# Editing a minibinder against an Enterococcus cyclophilin-like protein

The target is a cyclophilin-like domain-containing protein from Enterococcus.

Target sequence: MRINMFIGDHPYPVLLNDSQAAKDFYRLLPLNVTLNEYNGTEKICHLSERLDVRDSPKGMTAESGQLNYYTPMGNLCLFYKAFPYSQGLVNLGSMEEVIPFEKYSENIFVSFRQMHE

Starting minibinder: MKEITIEIPTKNLEEAKKIVEKLKKILEELKKEGVIKKFGVFDPEEVEGLSEEEYNEKMKEHSELRKNPDAVIVHVMDDGTIVIDLNIKEED

Here is the predicted structure of the unmutated complex.
């Protein structure tokens, strides 16, 4: 499944995996949210619906460019730096392009949209 | 600074919550004694029920705890696992 994350008019393709959590996230789109800076490693936003993570590993190491879901706090997280193994962290997919988030030091308004139009 | 994680598996979320209530009491005493500066406990069911304003406040607390070198962070997972994150000062 492919989606776009729009910053302004610029689309950034994201390739979602086949996990149930990624399918659940896909069905929530379109999603217009502000991604907030967190920890200097990621941008986050709350998801109002929980994703089904039963078919996902219990945790993972995060890498730059991953779009992840953090089950303990129910947030989407877009990583731009590596982060150590975290239980409850689930990969939804990956950015196909590197975003220089150092240029976006503040919160960023984005639109996630399904890529079939 | 070095981060240590302790995982405590339990039978289910209900059992985990009972154990966490006892942990809260211990952590409150340690904070009063100055052994730790702060702690926070995060439960996905509690977080899910929050208003947007309450959620933002909770995430602000979570972020501040991550930055505090003498903080203890406790997460309760949906499967009943208790995850305790500790920050430890490294020697010079």
């Amino acid at each position: 499944m492919r989606i776009n994350m729009f910053i302004g008019d610029h689309p950034y393709p994201v390739l979602l995996n086949d996990s149930q959590a990624a399918k659940d996230f896909y069905r929530l789109l379109p999603l217009n949210v502000t991604l907030n800076e967190y920890n200097g490693t990621e941008k986050i936003c709350h998801l109002s619906e929980r994703l089904d993570v039963r078919d996902s590993p219990k945790g993972m190491t995060a890498e730059s460019g991953q779009l992840n879901y953090y089950t303990p706090m129910g947030n989407l997280c877009l990583f731009y730096k590596a982060f150590p193994y975290s239980q409850g962290l689930v990969n939804l997919g990956s950015m196909e392009e590197v975003i220089p988030f150092e240029k976006y030091s503040e919160n960023i308004f984005v639109s996630f949209r399904q890529m079939h139009e | 600074m070095k981060e240590i994680t302790i995982e405590i598996p339990t039978k289910n979320l209900e059992e985990a919550k009972k154990i966490v209530e006892k942990l809260k009491k211990i952590l409150e005493e340690l904070k009063k004694e100055g052994v730790i500066k702060k702690f926070g406990v995060f439960d996905p069911e509690e977080v899910e029920g929050l208003s947007e304003e309450e959620y933002n406040e909770k995430m602000k607390e979570h972020s501040e705890l991550r930055k505090n070198p003498d903080a203890v962070i406790v997460h309760v997972m949906d499967d009943g696992t208790i995850v305790i994150d500790l920050n430890i000062k490294e020697e010079d």

All structures and effects on binding described here come from computation, not from experiment.

## Round 1: E3V

The binder's E3, on its first strand, has no steady contact with the target. What does valine do there?

Prediction: The design ranks about the same, and the edit is not kept. V3 also finds no steady partner.

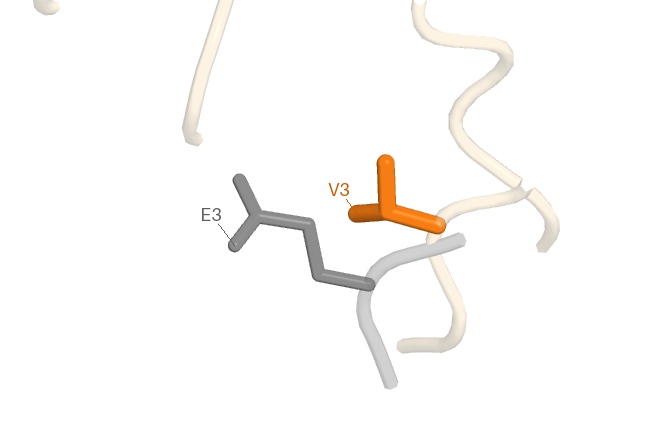
E3V, with the old side chain gray and the new one orange; target residues, blue in these close-ups, are too distant to appear here. These views use one predicted model apiece and draw its polar contacts as dashes; the text follows the consensus of the predictions, so the two can differ.

## Round 2: Y55L

In the binder's third helix, Y55 rests against the target's H46 and M73 and hydrogen-bonds to the M73 backbone. Can leucine take its place?

Prediction: The modelled interface deteriorates sharply, so Y55 stays. No reliable bound arrangement emerges, but the site probably needs a broad ring and a hydrogen-bond donor, and leucine has neither.

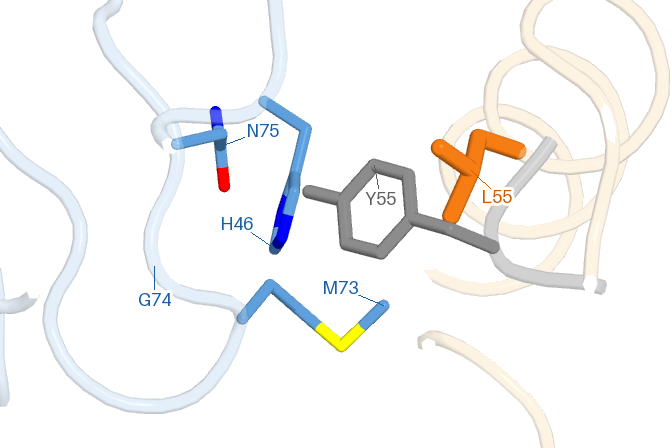
Y55L beside the target's H46, M73, G74 and N75.

## Round 3: K58G

The binder's K58, in the third helix, only grazes the target's M73. What follows from removing its side chain?

Prediction: The edit is predicted to be tolerated, but is not adopted. G58 has no steady contact, while the binder's R66 meets the target's F83. The lysine apparently contributes little.

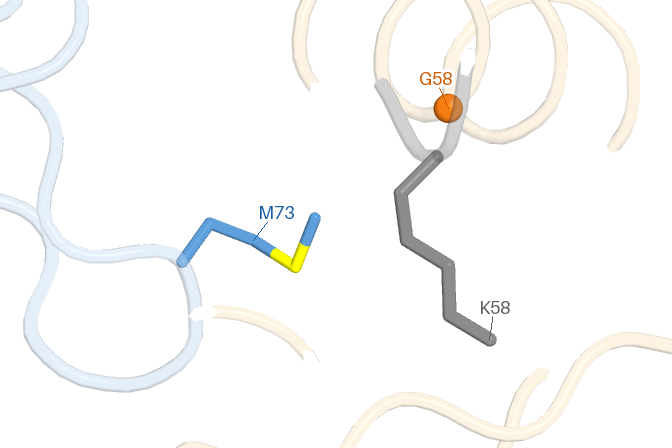
K58G near the target's M73.

## Round 4: E52D

E52, also in the binder's third helix, has no lasting target contact. Does a shorter acid matter?

Prediction: The ranking hardly moves, and E52 remains. D52 is no more engaged, and a new hydrogen bond from the binder's R66 to the target's Y38 brings no evident benefit.

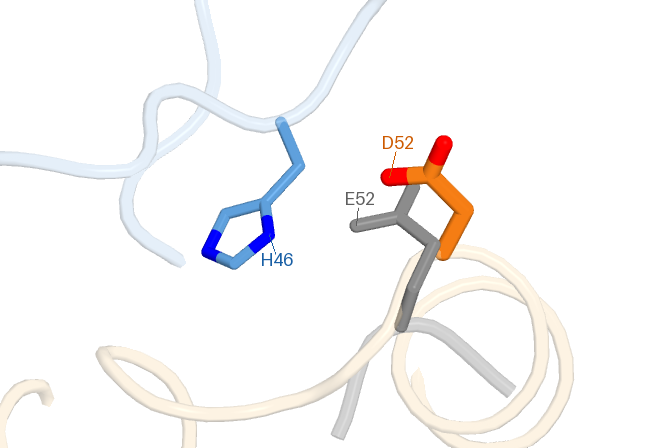
E52D near the target's H46.

## Round 5: D79Q

The binder's loop residue D79 lacks a steady partner on the target. How does neutral glutamine fare?

Prediction: The calculation has no preference, so D79 stays. Q79 also lacks a partner, which may explain the indifference, although the binder's R66 again meets the target's F83.

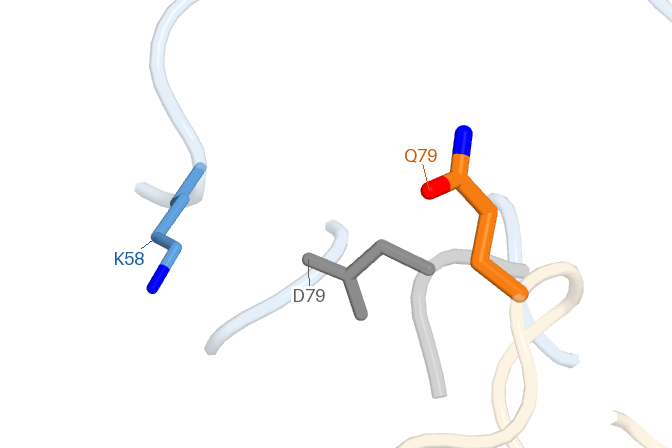
D79Q near the target's K58.

## Round 6: E52S

Serine both shortens the binder's unengaged E52 and removes its charge. What is the effect?

Prediction: The modelled interface is about as good as before, and the edit is dropped. S52 makes no steady contact, and the binder's R66 settles against the target's F83. Neither length nor charge seems important at position 52.

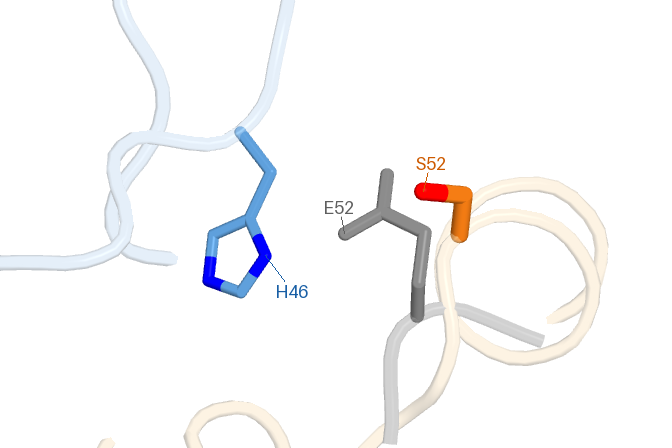
E52S near the target's H46.

## Round 7: Y55V

Valine is a small, branched replacement for the binder's Y55, which contacts the target's H46 and M73. How does it compare?

Prediction: The design ranks lower and is set aside. Its placement on the target is uncertain, but valine presumably cannot span the tyrosine's site or supply its hydrogen bond.

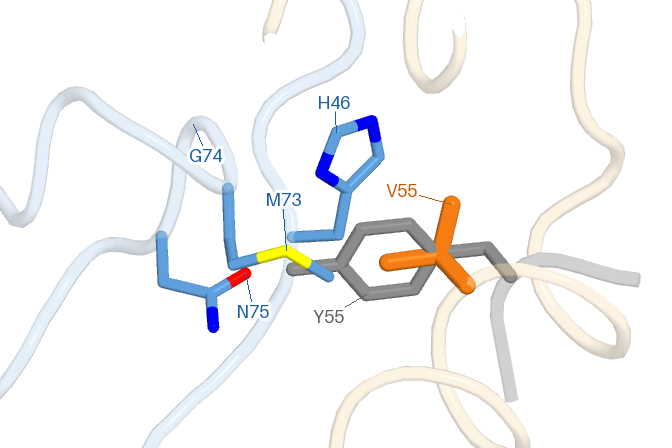
Y55V beside the target's H46, M73, G74 and N75.

## Round 8: M77E

On the binder's third strand, M77 lies against the target's P72 and Q87. What happens with an acid here?

Prediction: The calculation disfavors the edit, and M77 stays. There is no dependable model of the complex, though a charged group is plausibly a poor substitute for methionine against a nonpolar proline ring.

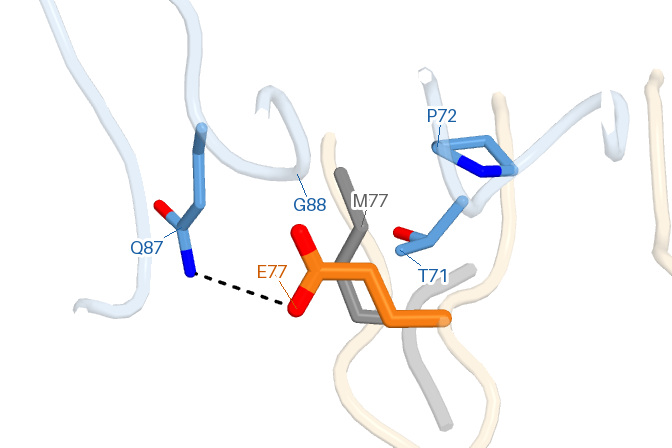
M77E beside the target's T71, P72, Q87 and G88.

## Round 9: F42K

F42, on the binder's second strand, touches the target's M73. How does lysine do in place of the ring?

Prediction: Lysine is predicted to be tolerated, though it is not carried forward. K42 lies against the target's Y70 and M73, perhaps using its hydrocarbon stem. The binder's P44, R66 and D78 pick up the target's R50, T71 and F83, with R66 taking F83, while the binder's H75 leaves the target's P72.

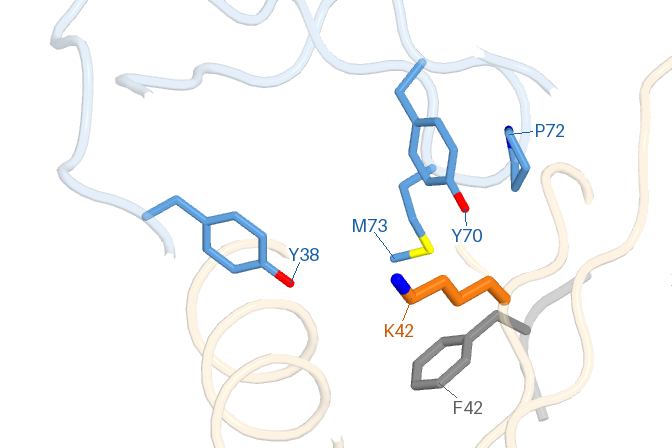
F42K among the target's Y38, Y70, P72 and M73.

## Round 10: M59K

From the binder's third helix, M59 nestles against the target's Y38, I44 and M73. What does a charged chain of similar length do?

Prediction: The design ranks about level, and M59 is retained. K59 keeps only the I44 contact, but the binder's R66 now leans on the target's Y38, possibly offsetting the loss.

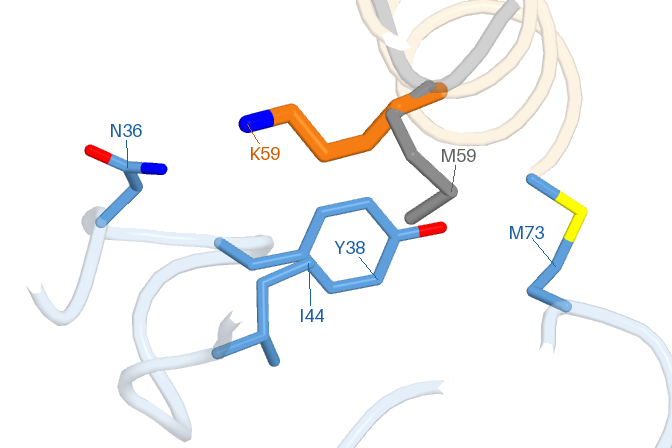
M59K among the target's N36, Y38, I44 and M73.

## Round 11: H62W

The binder's H62, in the third helix, hydrogen-bonds to the target's Y38 and touches its M73. How does a larger ring fare?

Prediction: Tryptophan is predicted to be damaging and is rejected. The complex cannot be modelled with confidence; the extra bulk may crowd the site or spoil the bond to Y38.

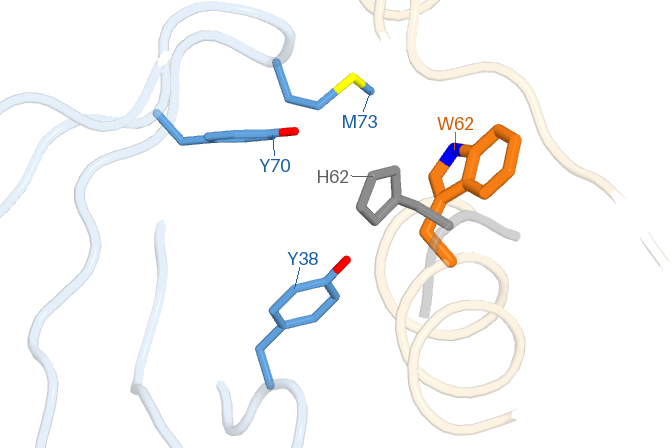
H62W beside the target's Y38, Y70 and M73.

## Round 12: Y55Q

Glutamine can donate a hydrogen bond but has no ring. Can it stand in for the binder's Y55 against the target's H46 and M73?

Prediction: The design ranks far lower, so Y55 stays. No trustworthy bound structure results, and the outcome suggests that a polar group alone is not enough.

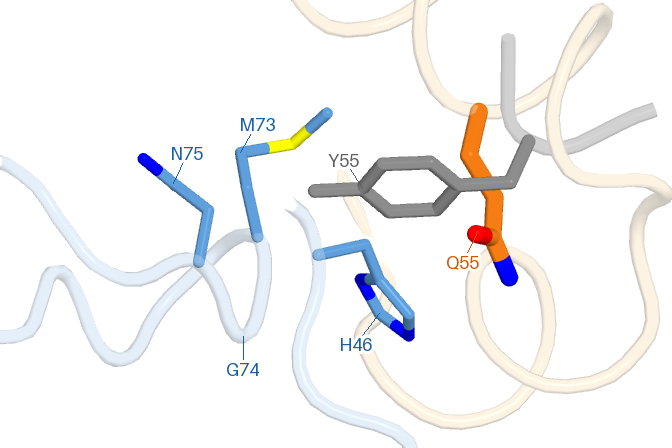
Y55Q beside the target's H46, M73, G74 and N75.

## Round 13: Y55W

Tryptophan brings a larger aromatic group to the binder's position 55, where tyrosine meets the target's H46 and M73. What results?

Prediction: The edit is tolerated in the calculation, without displacing the best design so far. W55 preserves the packing and the bond to the M73 backbone, and also reaches the target's N75. The binder's E52 now packs against and hydrogen-bonds to the target's H46. Of the replacements tried, only this one holds up, pointing to a need for an aromatic ring, probably with a donor.

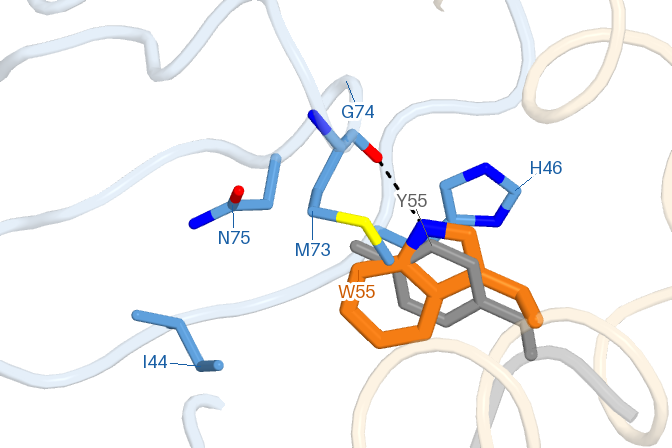
Y55W among the target's I44, H46, M73, G74 and N75.

## Round 14: M59F

The binder's M59 sits against the target's Y38, I44 and M73. Does phenylalanine change matters?

Prediction: The modelled interface is essentially unchanged, and the edit is not kept. F59 touches the same residues. Together with the lysine result, this suggests that the site accepts varied long or bulky side chains.

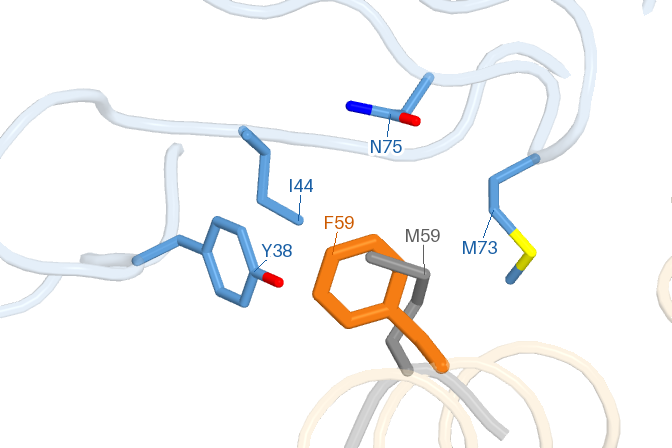
M59F among the target's Y38, I44, M73 and N75.

## Round 15: E48D

In the binder's second helix, E48 lies against the target's R50. What does shortening this acid do?

Prediction: The calculation favors the edit, and this becomes the best design so far. D48 keeps the contact and adds a salt bridge to R50, probably because the shorter chain positions its charge better. The binder's R66 also meets the target's F83, but it did so in earlier rounds without benefit.

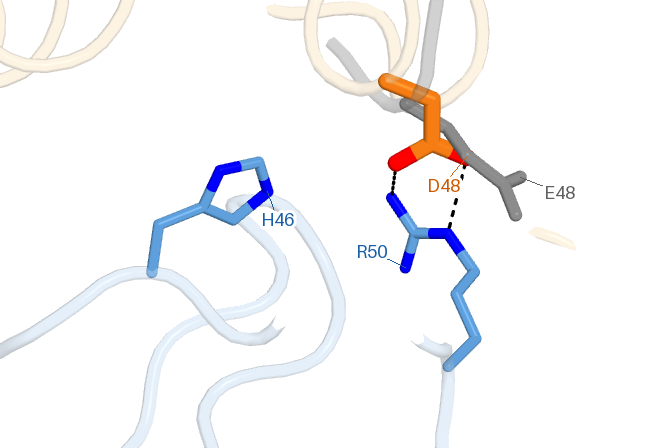
E48D beside the target's H46 and R50.

## Round 16: P44Q

The binder's P44, in the second helix, just brushes the target's R50 and P72. How does glutamine fare in the design carrying D48?

Prediction: The modelled interface improves greatly, and Q44 is carried forward. It lies along R50 and hydrogen-bonds to the target's T71 backbone, which proline's side chain cannot do.

Other contacts shift too. The binder's T5 meets the target's Q87, and the binder's N56 and S63 hydrogen-bond to the target's N36 and N39 backbone, respectively. The binder's H75 loses its bond to the target's Y70, and its M77 leaves Q87. The gain may therefore reflect a wider resettling as well as glutamine's own contacts.

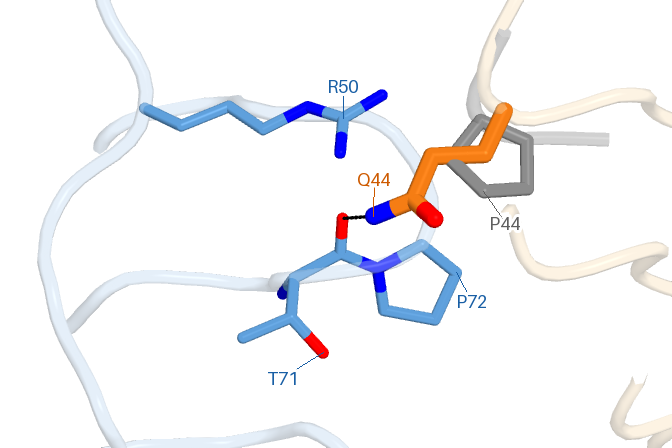
P44Q beside the target's R50, T71 and P72.

## Round 17: R66L

In the best design so far, R66 of the binder's third helix hydrogen-bonds to the target's Y38 and Y70 and rests on Y38 and F83. What does leucine do among these rings?

Prediction: The design ranks lower, so R66 stays. L66 touches the target's Y38, N39 and F83 but makes no hydrogen bonds, the likely cost. The binder's H62 also stops packing on Y38 and its S63 loses the bond to N39, while its M77 gains the target's T71.

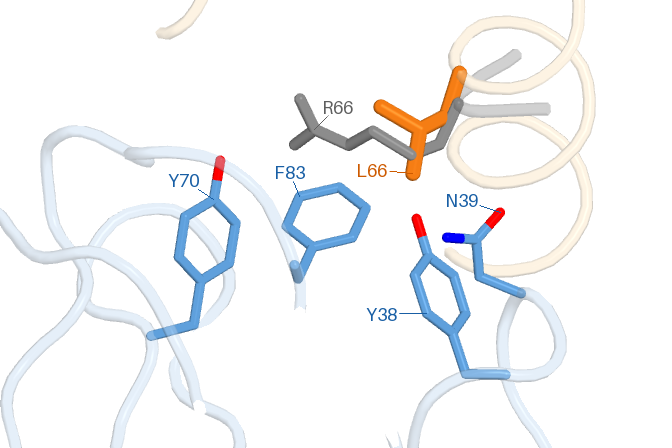
R66L among the target's Y38, N39, Y70 and F83.

## Round 18: E3V

With D48 and Q44 in place, the binder's E3 hydrogen-bonds to the target's S86. What does valine do in this setting?

Prediction: The edit is predicted to be advantageous and is kept. V3 gives up the bond and rests on the target's F83, as does the binder's M1, while the binder's E7 hydrogen-bonds to the target's Q87. This same edit was neutral in round 1. The first strand now touches the target, which probably lets a nonpolar side chain pay off.

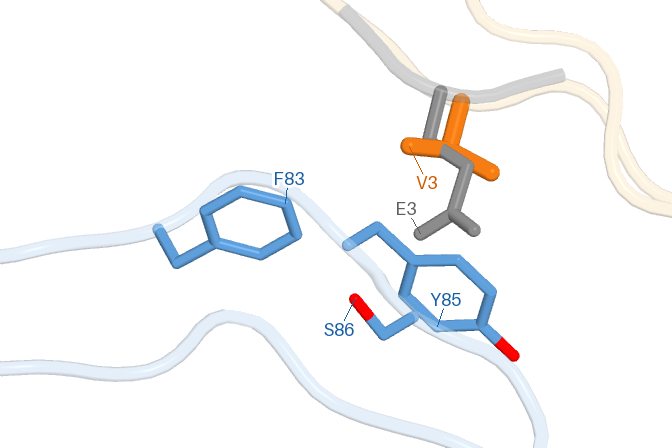
E3V beside the target's F83, Y85 and S86.

## The final design

The best design overall carries E3V+P44Q+E48D. It ranks far higher than the start, and its interface is modelled with confidence.

Final minibinder: MKVITIEIPTKNLEEAKKIVEKLKKILEELKKEGVIKKFGVFDQEEVDGLSEEEYNEKMKEHSELRKNPDAVIVHVMDDGTIVIDLNIKEED

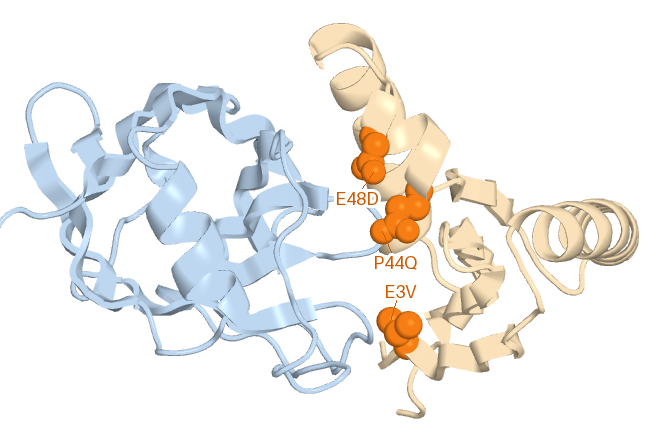
The final complex, with the target pale blue, the binder pale orange and the side chains that differ from the start as orange spheres.

## What this target wants from a binder

The predictions favor a binder that surrounds the target's P72 and M73 and extends to its Y38, H46, R50 and F83. Binder position 55 does best with tyrosine or tryptophan, covering H46 and bonding to the M73 backbone. Histidine at 62 and arginine at 66 supply hydrogen bonds to the target's tyrosines, while methionine at 77 suits the target's P72.

Around the target's R50, the calculation favors aspartate at binder position 48, alongside the salt bridge from the binder's D78, and glutamine at 44, which also reaches the target's T71 backbone. With these in place, valine at 3 suits the target's F83.

Binder positions 42 and 59 make contact but accept the substitutions tried, and edits at 52, 58 and 79 matter little in the starting design. The predictions argue against leucine, valine or glutamine at 55, tryptophan at 62, leucine at 66 and glutamate at 77.